# Binding Beside an Exposed Tryptophan

The most distinctive feature of this site is a tryptophan. It is broad, aromatic and mostly apolar, and it sits among glutamates on the surface of an N-acetyltransferase family protein from *Terriglobus*. The binder is a minibinder of 85 residues. Its helices 1 and 2 supply nearly all of the starting contacts.

Target sequence: MQIVIRAAEPEDWLTWERLRYALWPGDDEAHGEEISRFFAGEKTDPEHVLLAEAANTAVGFAELSIRTDLPGLEGKRVGYIEGLYVAEQARHQGVARTLLWAARQWAREQGCETFASDREDRIIVDRNFNIPGRAVFLQA

Starting binder sequence: GPPETFKEAVPELFQALLAMGVTPRQLPILFRAYLERDLDATRPADREEMAAILREAGFTEEQIEYAIRYMRENPQFRAARFRRR

Predicted starting complex, target first:
Amino acid sequence: MQIVIRAAEPEDWLTWERLRYALWPGDDEAHGEEISRFFAGEKTDPEHVLLAEAANTAVGFAELSIRTDLPGLEGKRVGYIEGLYVAEQARHQGVARTLLWAARQWAREQGCETFASDREDRIIVDRNFNIPGRAVFLQA
Amino acid sequence: GPPETFKEAVPELFQALLAMGVTPRQLPILFRAYLERDLDATRPADREEMAAILREAGFTEEQIEYAIRYMRENPQFRAARFRRR
Repeated sequence: MQIVIRAAEPEDWLTWERLRYALWPGDDEAHGEEISRFFAGEKTDPEHVLLAEAANTAVGFAELSIRTDLPGLEGKRVGYIEGLYVAEQARHQGVARTLLWAARQWAREQGCETFASDREDRIIVDRNFNIPGRAVFLQA
Repeated sequence: GPPETFKEAVPELFQALLAMGVTPRQLPILFRAYLERDLDATRPADREEMAAILREAGFTEEQIEYAIRYMRENPQFRAARFRRR
């Protein structure tokens, strides 16, 4: 399956809102407001948003930030996954792995010292962040 | 220089509207109307439709006039289309 990763653009507003709601249901008014602030250029929780496309359809997204306050990493610029979602019909086809690879690439471009996410209330630090990875990005 | 793409124009418009007192909760109404209805601000009927939507959402006449003028004067809004639903 060909997976294309790209940055979210204002034309993606409705698609991103739908995917966000699938990840975080029950917060309808907050999603629209937060997405609007992001595209207005405000300094917001996600500093970057990636969309994963398969067959010209958005099937997943990742929201990324740079954190400096993580326990054990205080004062370091850490690329961080605030949210990650893959639509059910696209799961187990490498979409999440491709999003994570692109997220790490973004963090490297931002000068982050490492990359992290949380899982079950624990911070998981990417032990291989500085090891060059390979991604296949195909754009139309 | 003036923005050349929709991606560049949206932050400029949104920042101006926020500075004029539009709230972050109001911005989705503008953006959704534009993208879902594929409005073209050079068409009088589309300007009237946009103004009606914004007025109902609580935009002031000054905010409405600015938004419609901005979209009319910036060709990337005329070319923008809703591509993903």

The tryptophan is the target's Trp13. Around it lie the target's Pro10, Glu11, Leu14 and Glu17, and a second helical stretch runs from Glu29 to Ala40. In the starting model, the binder's Phe31 and Arg32 both rest on Trp13. Structures and outcomes alike are computed, and no experiment has yet checked any of them.

Each question below applies mutations to the reference, meaning the best design so far. The starting binder is the first reference.

## Helices 1 and 2 of the binder

Q: What do p.Val10Ile and p.Arg32Phe do together?

A: The modelled interface deteriorates, so the reference stays. Val10, on helix 1, rests on the target's Pro10. Arg32, on helix 2, covers Trp13 and forms a salt bridge with the target's Glu17. The new design has no reliable pose. Phenylalanine carries no charge, so losing that salt bridge may be part of the cost, though the two mutations are not separated.

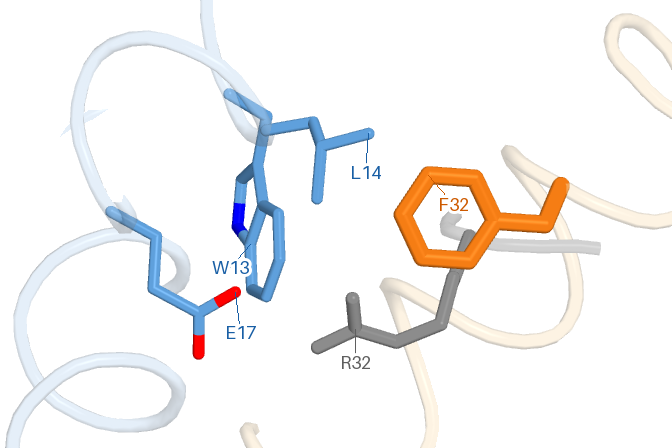
Close-up of p.Arg32Phe, with the old side chain gray, the new one orange, and the target's Trp13, Leu14 and Glu17 blue. The close-ups each come from a single predicted structure, whose polar contacts are dashed; the text counts only contacts that most of the models share.

Q: How does the pair p.Phe14Trp and p.Phe82Gly fare?

A: It comes out behind in the prediction and is not kept. Phe14, on helix 1, packs against the target's Ala40, while Phe82, on helix 5, has no steady contact to lose. The variant's own contacts cannot be read with confidence. Tryptophan is larger than phenylalanine and may fit poorly here, but Gly82 could also contribute.

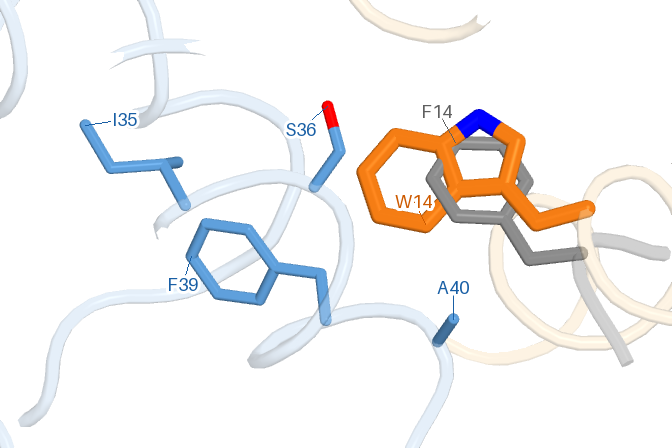
Close-up of p.Phe14Trp beside the target's Ile35, Ser36, Phe39 and Ala40.

Q: What follows from p.Leu27Glu alone?

A: This design underperforms the reference in silico, and Leu27 remains. That leucine, on helix 2, packs on the target's Ser36. No trustworthy pose shows where Glu27 goes. A likely reason is charge: the mutation puts a negative side chain beside a target helix that already carries Glu29 and Glu33.

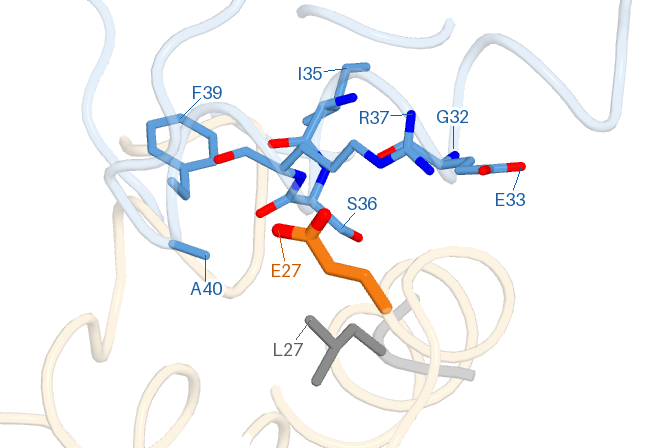
Close-up of p.Leu27Glu, laid onto the earlier design's pose, with the target's Gly32, Glu33, Ser36 and Ala40 among the residues drawn.

Q: What if p.Leu27Glu is joined by p.Arg25Lys and p.Arg85Leu?

A: The trio is expected to reduce affinity, and the reference is unchanged. Arg25 only grazes the target's Glu33, and Arg85, in the C-terminal loop, only grazes Thr15 and Arg18. The pose is again uncertain. Since Glu27 is unfavorable by itself, it may weigh on this design too. The other two mutations do not rescue it, and their own effects stay unknown.

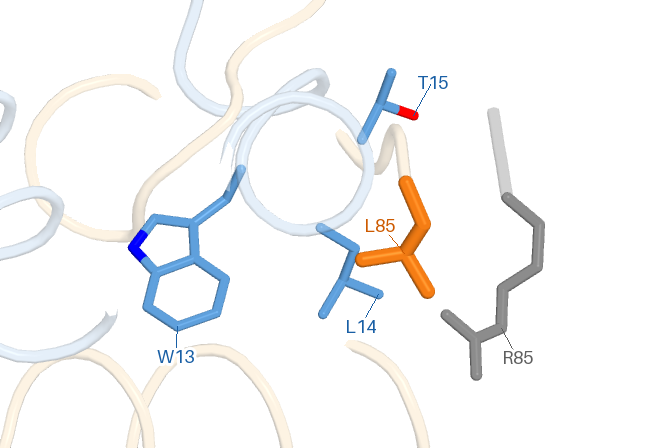
Close-up of p.Arg85Leu, laid onto the earlier design's pose, near the target's Trp13, Leu14 and Thr15.

Q: And p.Arg25Gly alone?

A: The prediction is essentially level with the reference, which is retained. Arg25 has only a marginal contact with the target's Glu33, and Gly25 is no different. Elsewhere, the binder's Phe82 now packs on Glu11, while Pro28 loses its packing on Ser36. The small effect fits a side chain that was contributing little.

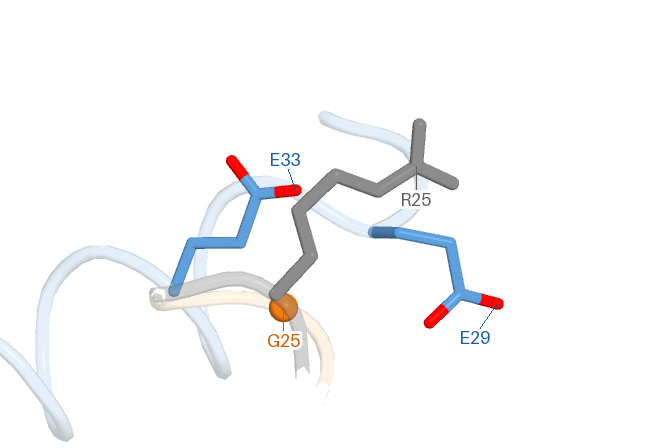
Close-up of p.Arg25Gly beside the target's Glu29 and Glu33.

## The target's Ala8 to Trp13 stretch

Q: What do p.Lys7Arg and p.Arg84Gln do together?

A: They outperform the reference in silico by a wide margin, and this design becomes the new reference. On helix 1, Lys7 packs on the target's Glu9 and Pro10. Arg7 stays on Pro10, and its side chain hydrogen-bonds to the backbone of Ala8. On helix 5, Gln84 gives up a faint contact with Asp12 and Thr15. Leu35 also gains packing on Trp13. Arginine keeps the positive charge and has more hydrogen-bonding capacity than lysine, which may help, but the pair shares the credit.

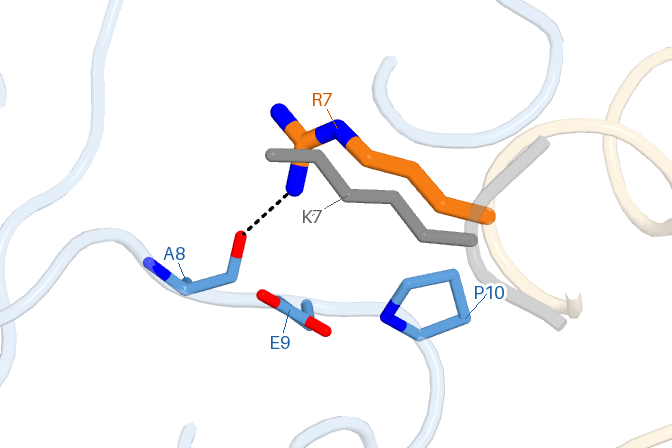
Close-up of p.Lys7Arg beside the target's Ala8, Glu9 and Pro10.

Q: What do p.Pro28Phe, p.Phe31Tyr and p.Leu35Val do on helix 2?

A: The modelled interface deteriorates sharply, and all three are dropped. In the reference, Pro28 packs on the target's Trp13 and Gly32, Phe31 on Pro10 and Trp13, and Leu35 on Trp13 and Leu14. The variant has no dependable pose. Three neighbors around Trp13 change size or polarity at once, so a disturbed fit is plausible, but no single culprit can be named.

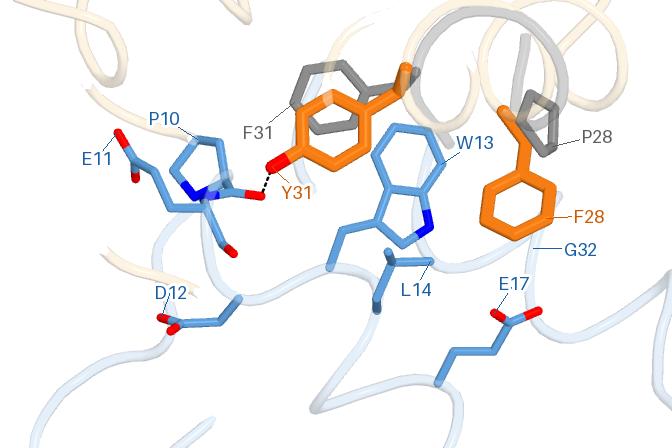
Close-up of p.Pro28Phe and p.Phe31Tyr, with the target's Pro10, Trp13, Glu17 and Gly32 among the residues drawn.

Q: What does p.Pro28Ala do?

A: It comes out far ahead in the prediction and is carried forward. Ala28 still packs on the target's Trp13 and Gly32, and its backbone now hydrogen-bonds to Ser36. Two contacts disappear: Pro11 on Ala40 and Leu27 on Ser36. This is a single mutation, so the gain belongs to it. Alanine is smaller and less rigid than proline, which probably makes the new backbone bond possible.

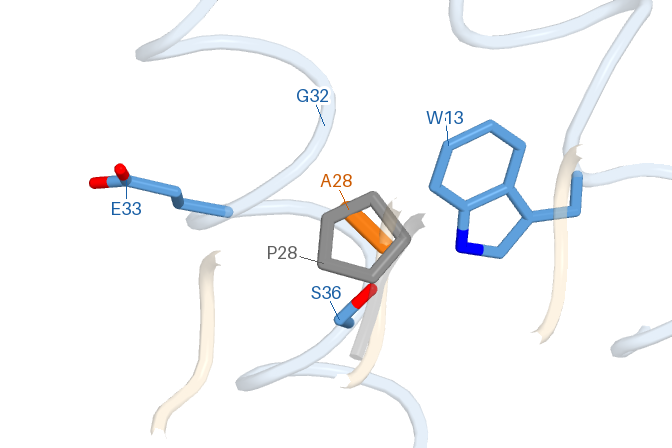
Close-up of p.Pro28Ala beside the target's Trp13, Gly32, Glu33 and Ser36.

## From Ala40 back to Glu9 and Trp13

Q: How do p.Phe14Tyr and p.Leu18Tyr behave together?

A: They are expected to reduce affinity strongly, so the reference holds. Phe14 now packs on the target's Ser36, Phe39 and Ala40, while Leu18 makes only slight contact with Ala40 and Glu42. No clear pose emerges for the tyrosines. Each adds a polar hydroxyl to an apolar position, which may be unwelcome at 14, but the design does not separate the two.

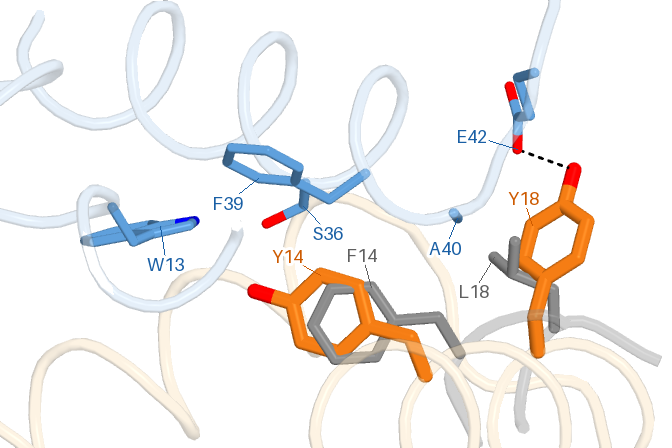
Close-up of p.Phe14Tyr and p.Leu18Tyr near the target's Trp13, Ser36, Phe39, Ala40 and Glu42.

Q: What happens with p.Arg7Asn, p.Arg25His and p.Arg32Phe?

A: The design falls far behind in silico and is set aside. Arg7 and Arg32 form salt bridges with the target's Glu9 and Glu17, and both are lost. Asn7 does hydrogen-bond to Glu9 and Glu11, His25 packs on Glu29 and Glu33, and Phe32 packs on Leu14, where Glu36 no longer does. The new contacts evidently do not compensate. The missing positive charges are a plausible reason, shared among the mutations.

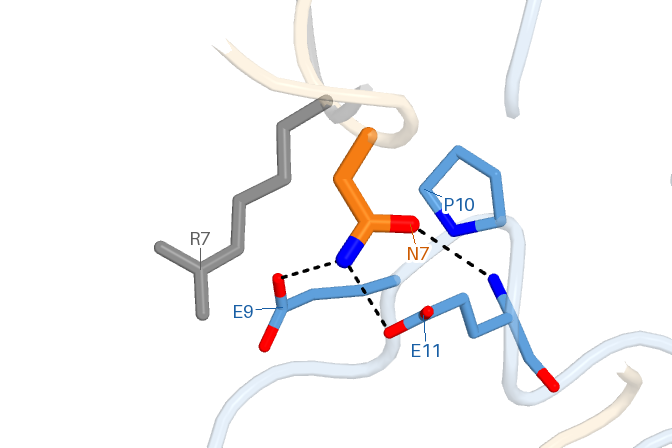
Close-up of p.Arg7Asn beside the target's Glu9, Pro10 and Glu11.

Q: What is the effect of p.Ala28Phe with p.Phe31Tyr?

A: The modelled interface is much worse, and neither mutation is kept. Ala28 packs on the target's Trp13 and Gly32 and bonds to Ser36 through its backbone, while Phe31 covers Pro10 and Trp13. The replacements have no reliable pose. Phenylalanine is far bulkier than alanine, so crowding at 28 is a fair suspicion, with Tyr31 as a possible accomplice.

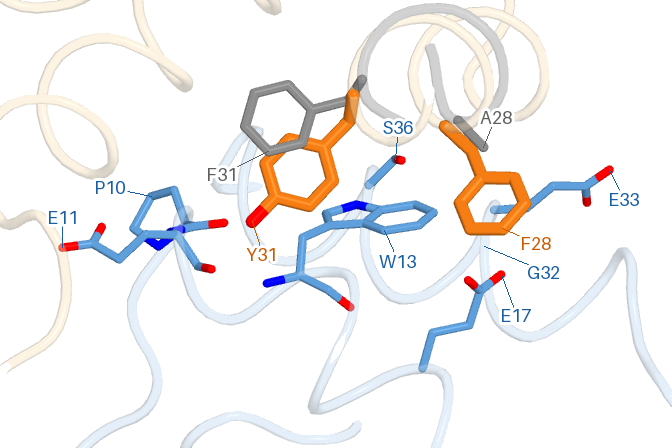
Close-up of p.Ala28Phe and p.Phe31Tyr, laid onto the earlier design's pose, with the target's Pro10, Trp13, Gly32 and Ser36 among the residues drawn.

Q: What do p.Arg7Lys and p.Phe14Gln do to helix 1?

A: The pair underperforms badly in the prediction, and the reference stands. Arg7 has its salt bridge with the target's Glu9, and Phe14 packs on Ser36, Phe39 and Ala40. The variant's contacts are unresolved. Lysine keeps the charge, whereas glutamine swaps an aromatic side chain for a polar one. That may be the heavier loss, though this design cannot prove it.

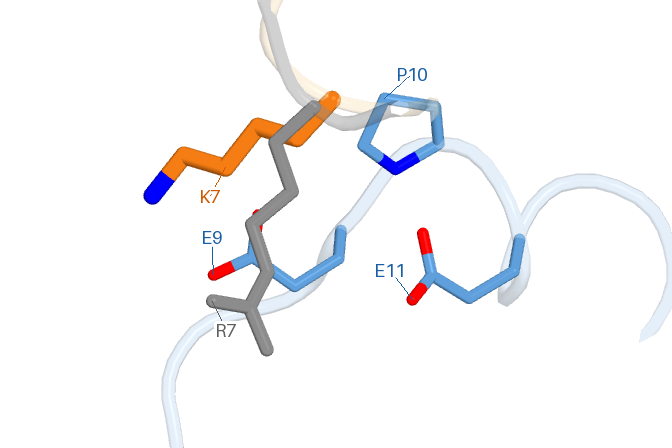
Close-up of p.Arg7Lys, laid onto the earlier design's pose, beside the target's Glu9, Pro10 and Glu11.

## Leu14, Trp13 and the rim

Q: What does p.Leu35Val do by itself?

A: It comes out behind in silico, and Leu35 is retained. Leu35 packs on the target's Trp13 and Leu14, but Val35 reaches only Leu14. Arg32 also leaves Trp13, and Glu36 leaves Leu14. Phe14 gains Trp13 and the backbone of Pro24 bonds to Ser36, yet the binder's Arg83 now sits near the target's Arg6, a like charge. Valine's smaller apolar surface probably contributes.

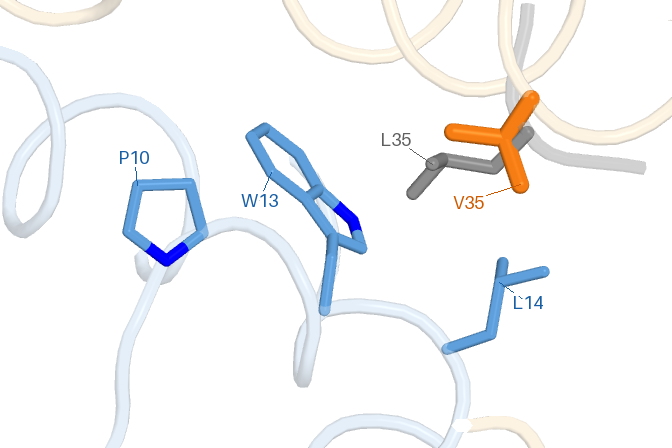
Close-up of p.Leu35Val beside the target's Pro10, Trp13 and Leu14.

Q: And p.Ala28Gln, p.Phe31Tyr and p.Arg32Tyr together?

A: A large drop in affinity is predicted, so the reference is untouched. These positions supply packing on the target's Trp13, the backbone bond to Ser36 and the salt bridge with Glu17. No confident replacement contacts can be described. Tyr32 has no positive charge to offer Glu17, which is one likely loss among three entangled changes.

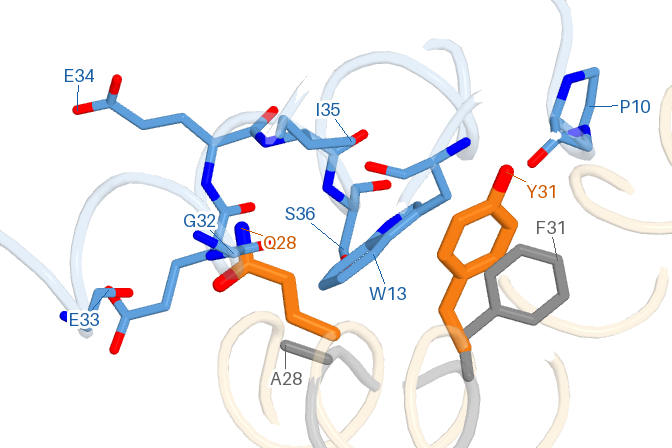
Close-up of p.Ala28Gln and p.Phe31Tyr, laid onto the earlier design's pose, with the target's Pro10, Trp13, Gly32 and Ser36 among the residues drawn.

Q: Does p.Gln84Lys matter on helix 5?

A: The computed result hardly moves, and Gln84 stays. Neither side chain holds a steady contact with the target, which fits the neutral outcome.

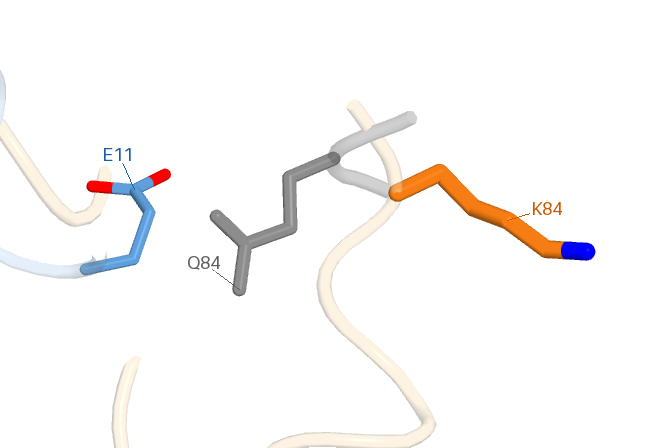
Close-up of p.Gln84Lys near the target's Glu11.

Q: What does p.Glu36Leu do at the end of helix 2?

A: The modelled interface deteriorates, and Glu36 is kept. The contacts do not explain why. Leu36 packs on the target's Leu14 just as Glu36 does, while Phe14 gains Trp13, Leu27 gains Ser36, and the backbone of Pro24 bonds to Ser36.

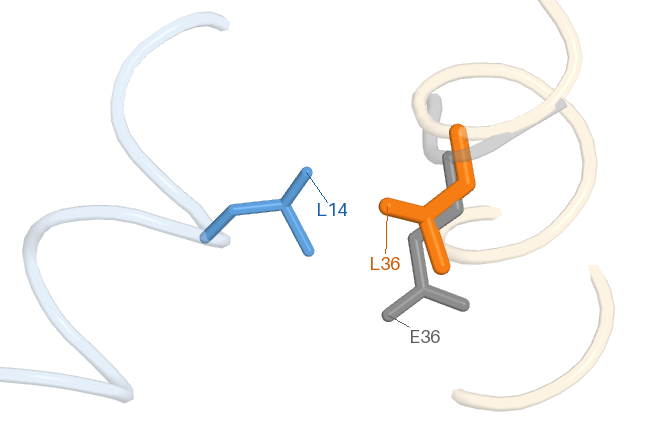
Close-up of p.Glu36Leu beside the target's Leu14.

Q: What do p.Pro11Lys, p.Phe31Met and p.Ala79Glu do together?

A: They come out clearly ahead in the prediction and form the new reference. Pro11 barely meets the target's Phe39, but Lys11 packs on Gly41. Met31 keeps Trp13 and loses Pro10. Glu79, on helix 5, touches nothing steadily, as before. Arg7 again bonds to the backbone of Ala8 and adds Phe38, and Phe14 adds Trp13, while Ala28 and Arg32 leave Trp13. Lysine's longer side chain may help at the rim, but the credit is shared.

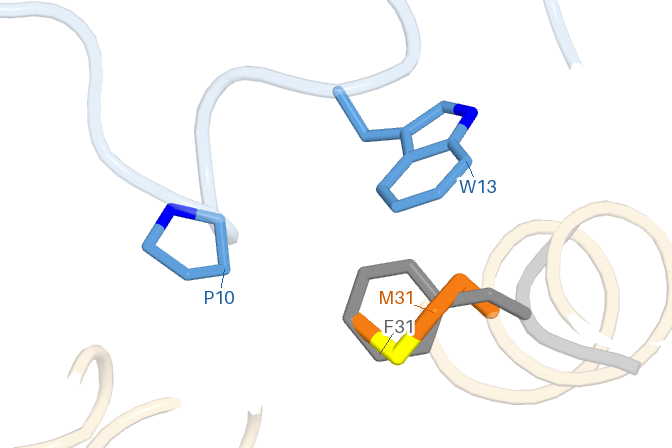
Close-up of p.Phe31Met beside the target's Pro10 and Trp13.

## The best design

The last reference is the best design overall, predicted to be far better than the starting binder. It carries p.Lys7Arg, p.Pro11Lys, p.Pro28Ala, p.Phe31Met, p.Ala79Glu and p.Arg84Gln. In its model, Arg83 also forms a salt bridge with the target's Glu11, and the side chain of Gln84 bonds to that residue's backbone.

Final binder sequence: GPPETFREAVKELFQALLAMGVTPRQLAILMRAYLERDLDATRPADREEMAAILREAGFTEEQIEYAIRYMRENPQFREARFRQR

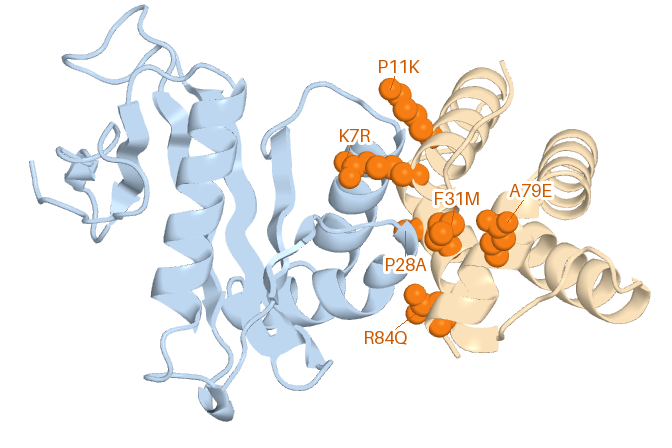
The whole final complex, with the target pale blue, the binder pale orange, and the side chains that differ from the start shown as orange spheres.

## What this target wants from a binder

The predictions favor a small residue at 28. Alanine there is the clearest single gain, while phenylalanine and glutamine appear only in losing combinations. They also favor leucine at 27 and 35, since glutamate at 27 and valine at 35 each lose alone.

Positive charge suits the glutamate-rich surface. Arginine at 7 faces Glu9, and arginine at 32 faces Glu17. Designs lacking the charge at either position do worse, though always with other changes present. Arginine over lysine at 7 is likewise favored but not isolated.

Phenylalanine is the safest choice at 14: tryptophan, tyrosine and glutamine all sit in losing designs, never alone. At 31, an apolar side chain over Trp13 is favored. Phenylalanine and methionine both serve, while tyrosine appears only in losing groups. Glutamate at 36 is best left alone, for reasons the contacts do not reveal.

Positions 25 and 84 look tolerant, given the neutral results of Gly25 and Lys84. Lysine at 11 is promising but untested by itself. Above all, the predictions advise against bulk at 28, negative charge at 27, and giving up the arginines that face the target's glutamates.